Student: The target is a dinitrogenase iron-molybdenum cofactor biosynthesis domain-containing protein from Candidatus Methanofastidiosa.

Target sequence: MKVAIPTGFIGGLEDEIFPHFGKAPTFTLVDIKDNMVKSTEIIKNSGEHFGGLLTPSDILLEKNIQALICLGAGPRALEKLRSQKVEIYITIQGLAKEALEYFIQGRLHKMSNEEACKDHMH

Starting nanobody, numbered sequentially: QVQLQESGGGLVQAGGSLRLSCAVSGSISSINNMGWYRQAPGKQREFVASILTDGFTLYRDSVKGRFTISRDNAKNTVYLQMNSLKPEDTAVYYCNALILDPDDDGDYDPYWGQGTQVTVSS

This is the structural model for those sequences.
């Protein structure tokens, strides 16, 4: 299972979770198998804003992530990820490793389809 | 302007109880995650408890069963009932809320109170 965590400028599990999913300087990608961390990868959120061709969601989708762990976001910020069946988990403030530990333990709130539609303006 | 106002701190004997309150006031669009963090002298700030709008809760293991977080969504207020207090619970307790930025659609900004002192004597 591959999971993304928005992180600060350094990235990695010792960095803090970045509040703004779309504005995070880096994403920390974690490959989890059998409830164990198999690998981590730090990628820059360097998608150019050249006409919106590469959004943060596009960058993450190219990496085949299955879940995003974030502090919270409105439905528009997460719309593309949700449309591609990426699961969204809500965490607490702190280090990326702390959020990952809660995630592995099954203790984070999983955003439902109904919650994602609460702010649906259509 | 958004303000978070904590109350209910003080001095209490070990085994005693306190109830903290935190009211959020000002121009508020939407509050997602509310919670409590604490910092003892010479230590890093640590998570205590959080509650989402739908009532989903998460607790630090060392307080689980002794502390209860609750919220009143109509009053934008979060509470922390602290029972069976121990000297190691002595800290400044900070209220936290994630509030939707109306100018940055889909992003939540973290807001912090100024803190309230809790002192547990043996």
């Amino acid at each position: 299972m591959k999971v993304a965590i928005p992180t600060g400028f350094i990235g990695g599990l010792e960095d803090e979770i970045f509040p703004h999913f779309g504005k995070a300087p880096t994403f920390t990608l974690v490959d989890i198998k059998d409830n164990m961390v198999k690998s981590t990868e730090i990628i820059k959120n360097s998608g150019e804003h050249f006409g919106g061709l590469l959004t943060p969601s596009d960058i993450l989708l190219e990496k085949n992530i299955q879940a995003l762990i974030c502090l919270g976001a409105g439905p528009r910020a997460l719309e593309k990820l949700r449309s591609q069946k990426v699961e969204i988990y809500i965490t607490i403030q702190g280090l990326a490793k702390e959020a990952l530990e809660y995630f592995i333990q099954g203790r984070l709130h999983k955003m439902s389809n109904e919650e994602a539609c609460k702010d649906h303006m259509h | 302007q958004v303000q978070l106002q904590e109350s209910g701190g003080g001095l209490v004997q070990a085994g005693g109880s306190l109830r903290l309150s935190c009211a959020v006031s000002g121009s508020i669009s939407s509050i997602n995650n509310m919670g409590w963090y604490r910092q003892a002298p010479g230590k890093q700030r640590e998570f205590v408890a959080s509650i989402l709008t739908d009532g989903f809760t998460l607790y630090r293991d060392s307080v689980k069963g002794r502390f209860t977080i609750s919220r009143d969504n109509a009053k934008n207020t979060v509470y922390l009932q602290m029972n069976s207090l121990k000297p190691e619970d002595t800290a400044v307790y900070y209220c936290n809320a994630l509030i939707l930025d109306p100018d940055d659609d889909g992003d939540y900004d973290p807001y912090w109170g100024q803190g309230t002192q809790v002192t547990v004597s043996s």

Tutor: Every structure and binding outcome here is a computational prediction, not a measurement.

Student: In the first round, would L52V, L98W and Y108G be preferred over the starting design, our baseline?

Tutor: No, predicted binding is far worse. The binder's L52 packs against target I90 and H109, its L98 against L71, and its Y108 against G72 and A73. The variant has no reliable pose, so the loss cannot be traced to one edit.

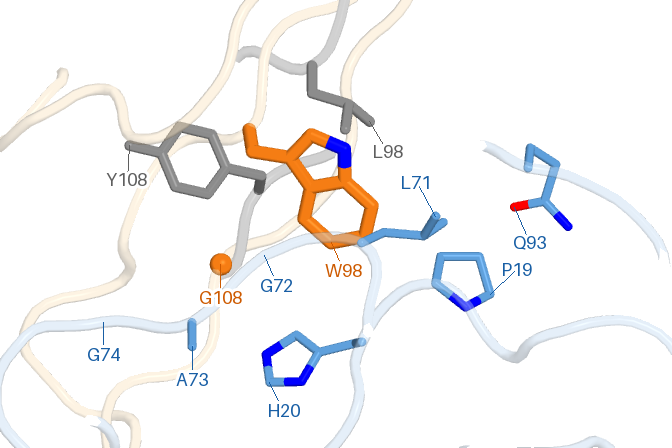
L98W and Y108G near target L71, G72 and A73, with old side chains gray, new ones orange and target residues blue. The close-ups each come from a single predicted structure, whose polar contacts are dashed; the text counts only contacts that most of the models share.

Student: Should I expect L98E alone to leave binding intact?

Tutor: No, expect a large decline. The binder's leucine rests on target L71, while the glutamate variant finds no dependable pose. A charge is probably a poor partner for that nonpolar side chain.

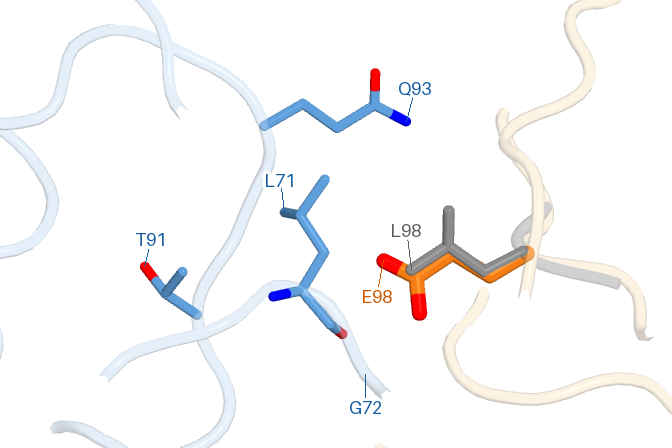
L98E laid onto the earlier pose, near target L71 and Q93.

Student: Does combining N96F, G106T and Y108R gain or lose affinity?

Tutor: It is predicted to lose a great deal. In the baseline's CDR3, N96 hydrogen-bonds to target Q93, G106 pairs backbones with target G74, and Y108 covers target G72 and A73. Phenylalanine cannot make N96's side-chain bond, but with no trustworthy pose, the cause stays open.

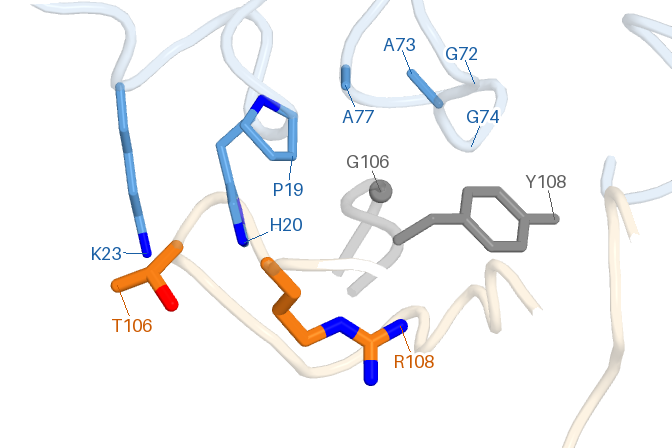
G106T and Y108R laid onto the earlier pose, near target G72, A73 and G74.

Student: True or false: N96S, D105H and D107F change binding very little.

Tutor: False; predicted binding improves, and this becomes the baseline. The binder's S96 keeps the hydrogen bond to target Q93. Its D105 only grazed target R76, and H105 has no lasting contact. Its D107 bonded to and packed against target H20, whereas F107 spreads across H20, F21, G22, A73 and A77. Binder D104 also gains a bond to H20 as D109 loses one. The broader packing may help, though no edit is isolated.

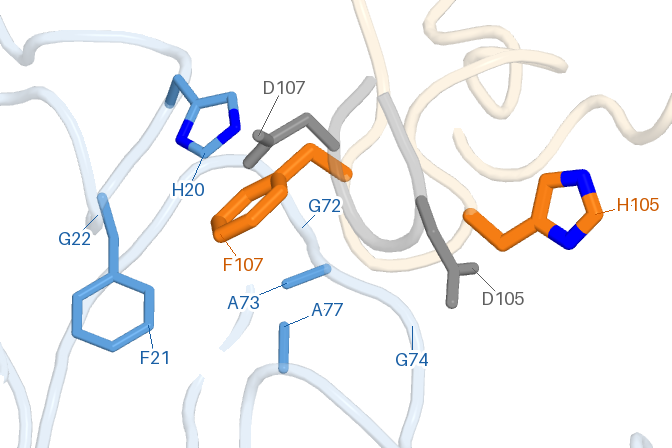
D107F and D105H, with target H20, F21, G22, A73 and A77.

Student: Is L98R likely to hurt the interaction?

Tutor: Yes, badly, by the prediction. The leucine that touched target L71 is gone, and no convincing pose emerges. Both charges now fare poorly here, suggesting a need for nonpolar packing.

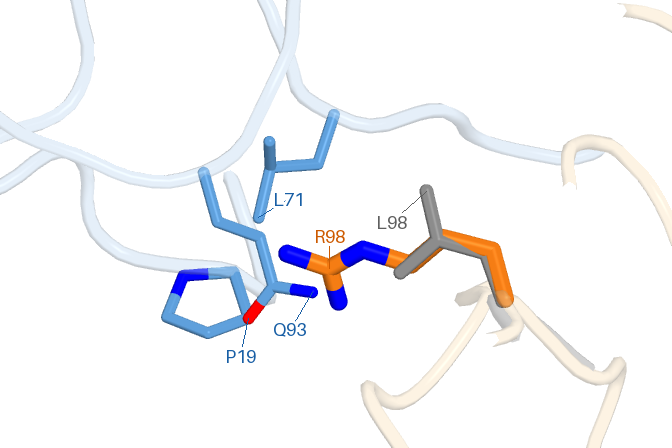
L98R laid onto the earlier pose, near target P19, L71 and Q93.

Student: Would N33Y, S96P and L98A be preferred over the baseline?

Tutor: No, the baseline is predicted to bind far better. Its N33 bonds to the backbone of target T91, its S96 bonds to Q93, and its L98 touches L71. The variant docks differently: Y33 lies against target F9, E16 and F18 and bonds to E16, while P96 and A98 meet F9. These contacts apparently make a poor substitute.

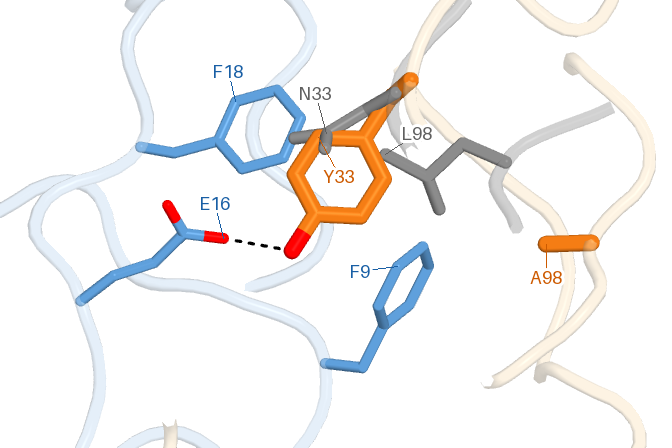
N33Y and L98A, with the old binder laid onto the new pose beside target F9, E16 and F18.

Student: Should I expect S50T, L58I and G106A to change binding?

Tutor: Yes, the modelled change is much for the worse. In CDR2, T50 packs on target I92, which S50 hardly reached, and I58 keeps target Y102 but trades R107 for I92. Binder A106 retains the backbone bond to target G74. Elsewhere, binder D54 gains a bond to target H109, while binder N33 and D104 lose theirs to T91 and H20. These modest changes do not clearly explain so large a drop.

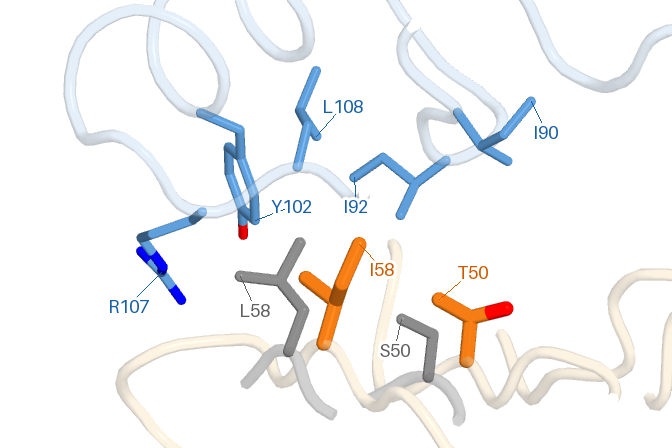
L58I and S50T, with target I92, Y102 and R107.

Student: Do F56L, L58T and Y59F gain or lose affinity?

Tutor: Computed affinity falls sharply. The binder's F56 packs against target L108 and H109, its L58 against Y102 and R107, and its Y59 backbone bonds to R107. Smaller side chains at 56 and 58 may weaken this patch, but there is no credible pose to check.

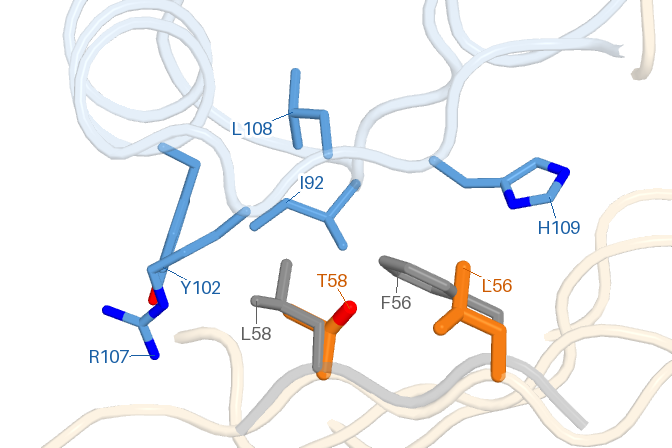
L58T and F56L laid onto the earlier pose, near target Y102, R107, L108 and H109.

Student: True or false: S96D, D104R and Y108S make little difference.

Tutor: False; predicted binding deteriorates greatly. Binder D96 only brushes target Q93, where serine made a hydrogen bond, and R104 loses the aspartate's bond to target H20. Binder S108 gains a backbone bond to H20 but gives up the tyrosine's packing on A73. Binder N33 and F47 also lose target T91 and Y102, so the damage looks distributed.

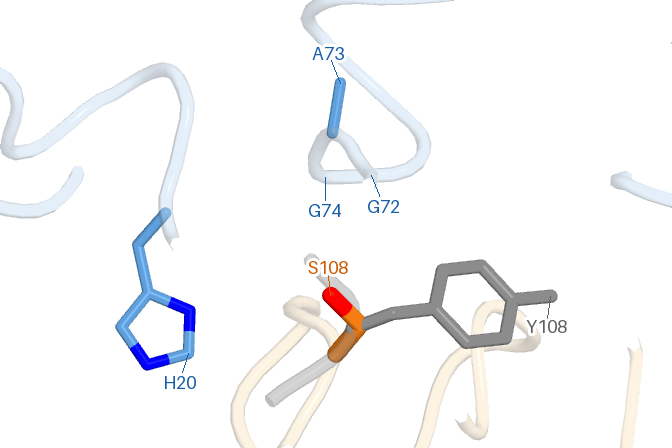
Y108S, with target H20, G72, A73 and G74.

Student: Are L58W, L98H and P110K likely to hurt?

Tutor: Yes, they are expected to hurt severely. They replace the binder's nonpolar contacts at L58 with target Y102 and R107, at L98 with L71, and at P110 with P19. No reliable pose results, and the edits' effects cannot be separated.

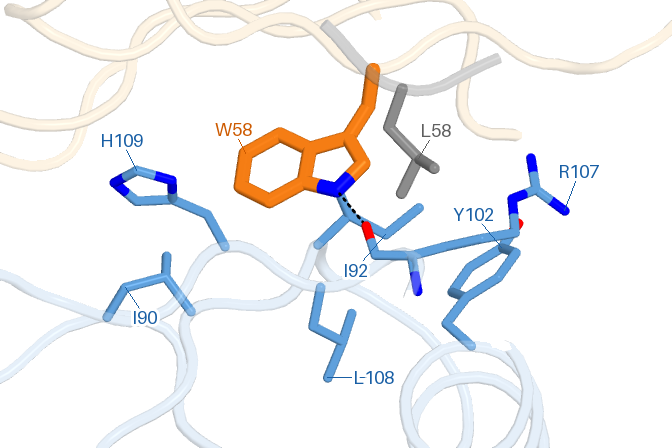
L58W, with target Y102, R107 and their neighbors.

Student: Would F107M be preferred over the baseline?

Tutor: Yes, it is predicted to bind better and is carried forward. The pose shifts: where phenylalanine lay across target H20, F21, G22, A73 and A77, methionine packs against P19, L71 and G72 and pairs backbones with P19 and H20. Binder N33 switches from the backbone of target T91 to that of L71, binder D54 bonds to H109, and binder L100 reaches A73. The bonds from binder D104 to H20 and G106 to G74 disappear. A flexible, nonpolar side chain may let CDR3 settle more favorably.

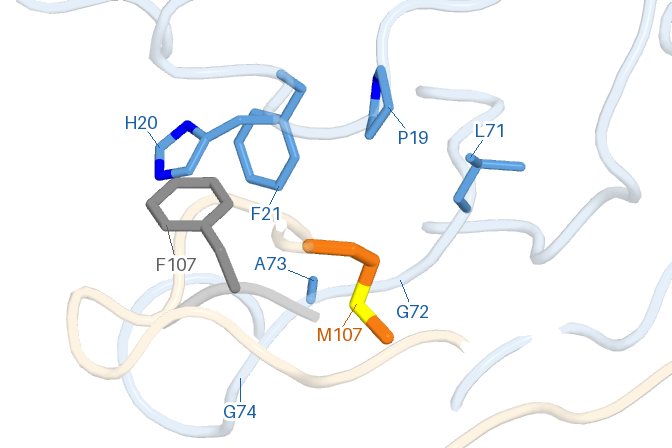
F107M, with target P19, H20, F21, L71 and G72.

Student: Should I expect G106F to leave binding intact?

Tutor: No, expect it to weaken. The binder's glycine only skims the target. Phenylalanine packs on target R76 and A77 and makes a backbone bond to G74, but the pose moves. Binder N33 loses target L71, and binder L100 loses A73 and G74. The added bulk seems to cost more than it brings.

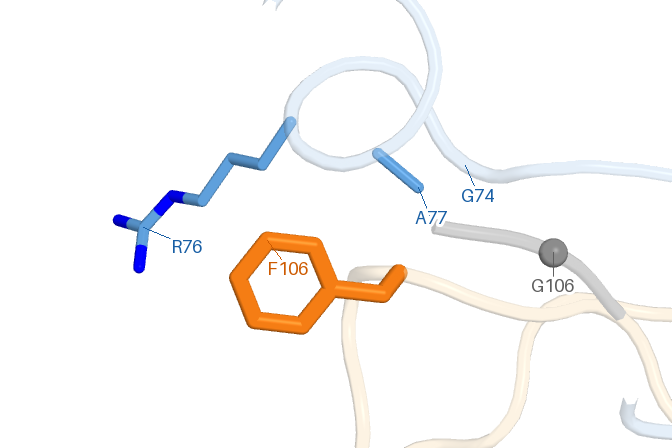
G106F, with the old binder laid onto the new pose beside target G74, R76 and A77.

Student: Does M107D gain or lose affinity?

Tutor: It loses predicted affinity. Restoring the starting aspartate leaves this position only packing on target H20, without methionine's backbone bonds or its contacts with P19, L71 and G72. The pose shifts, binder N33 returns to target T91, and binder D54 and L100 lose H109 and A73. This single edit supports a nonpolar side chain here.

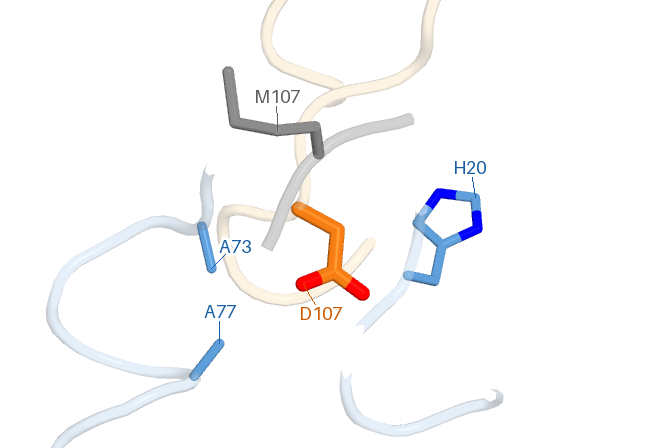
M107D, with the old binder laid onto the new pose beside target H20, A73 and A77.

Student: True or false: F56E, D104Q and Y108F barely alter binding.

Tutor: False; modelled binding is far worse, with no dependable pose. In this baseline, binder D104 forms a salt bridge with target R76 and bonds to the backbones of G74 and R76. Glutamine removes that charge, while glutamate replaces the binder's F56 ring against target L108 and H109. Either could matter; binder Y108 now only grazes target P19.

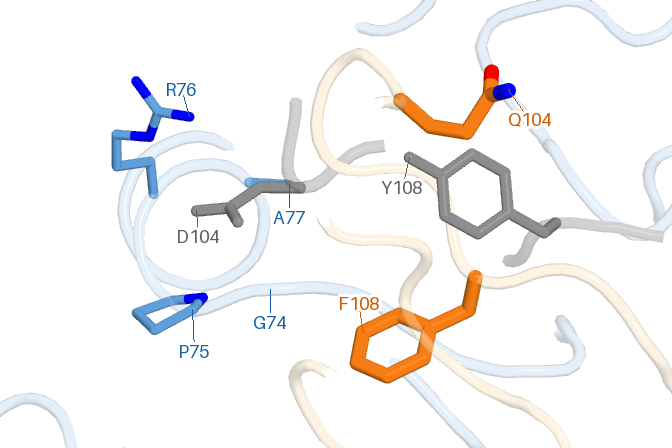
D104Q and Y108F laid onto the earlier pose, near target G74, P75, R76 and A77.

Student: Are F56Q, Y59Q and P110Y likely to hurt?

Tutor: Yes, the predicted loss is large. Binder Q56 bonds to and packs on target H109 but loses L108. Binder Q59 keeps the backbone bond to target R107, and Y110 touches target L71 instead of proline's P19 and Q93. The pose shifts too, costing binder F47 its contact with target Y102, so no one edit can be blamed.

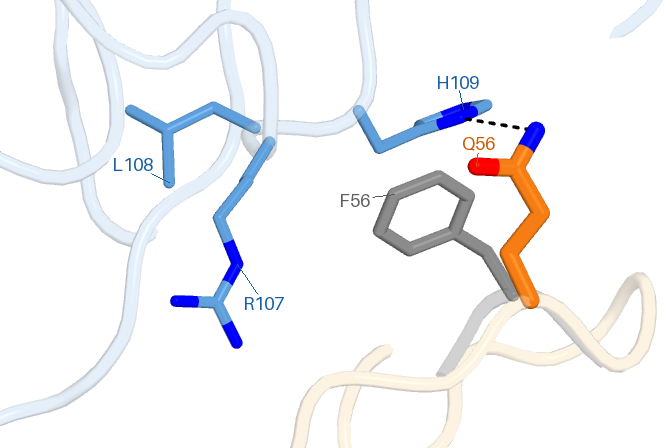
F56Q, with target R107, L108 and H109.

Student: Which design is best overall, and what does this target want?

Tutor: The design carrying N96S, D105H and D107M, which is predicted to bind far better than the start.

Final sequence: QVQLQESGGGLVQAGGSLRLSCAVSGSISSINNMGWYRQAPGKQREFVASILTDGFTLYRDSVKGRFTISRDNAKNTVYLQMNSLKPEDTAVYYCSALILDPDDHGMYDPYWGQGTQVTVSS

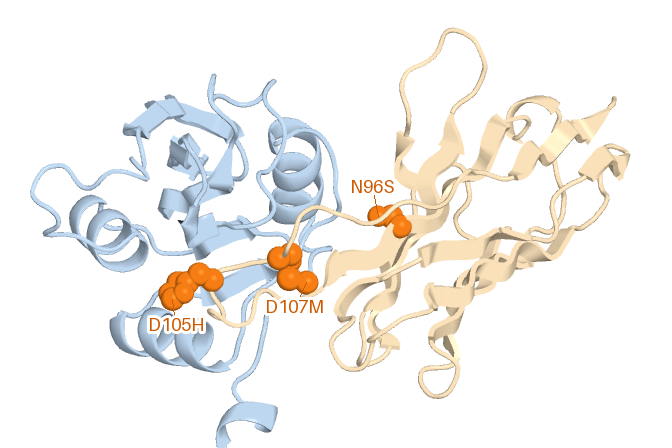
The final complex, with the target pale blue, the binder pale orange and side chains that differ from the start as orange spheres.

Tutor: The predictions favor nonpolar side chains around target P19 and L71. Leucine at binder 98 and methionine at 107 have the clearest support, with P110 alongside. Binder D101 and D103 bond to target H20, H105 now packs on F21 and A77, and acidic D104 pairs with R76. Small, polar S96 bonds to target Q93, flanked by framework Y37 and W112.

On the other patch, the favored design sets hydrophobic F47, L52, F56 and L58 against target I90, I92, Y102, L108 and H109, with binder D61 forming a salt bridge to target R107. These preferences are less certain, since none is tested alone.

The predictions argue against charge at binder 98, aspartate at 107, bulk at 106, and added contacts that pull the rest of the interface out of place.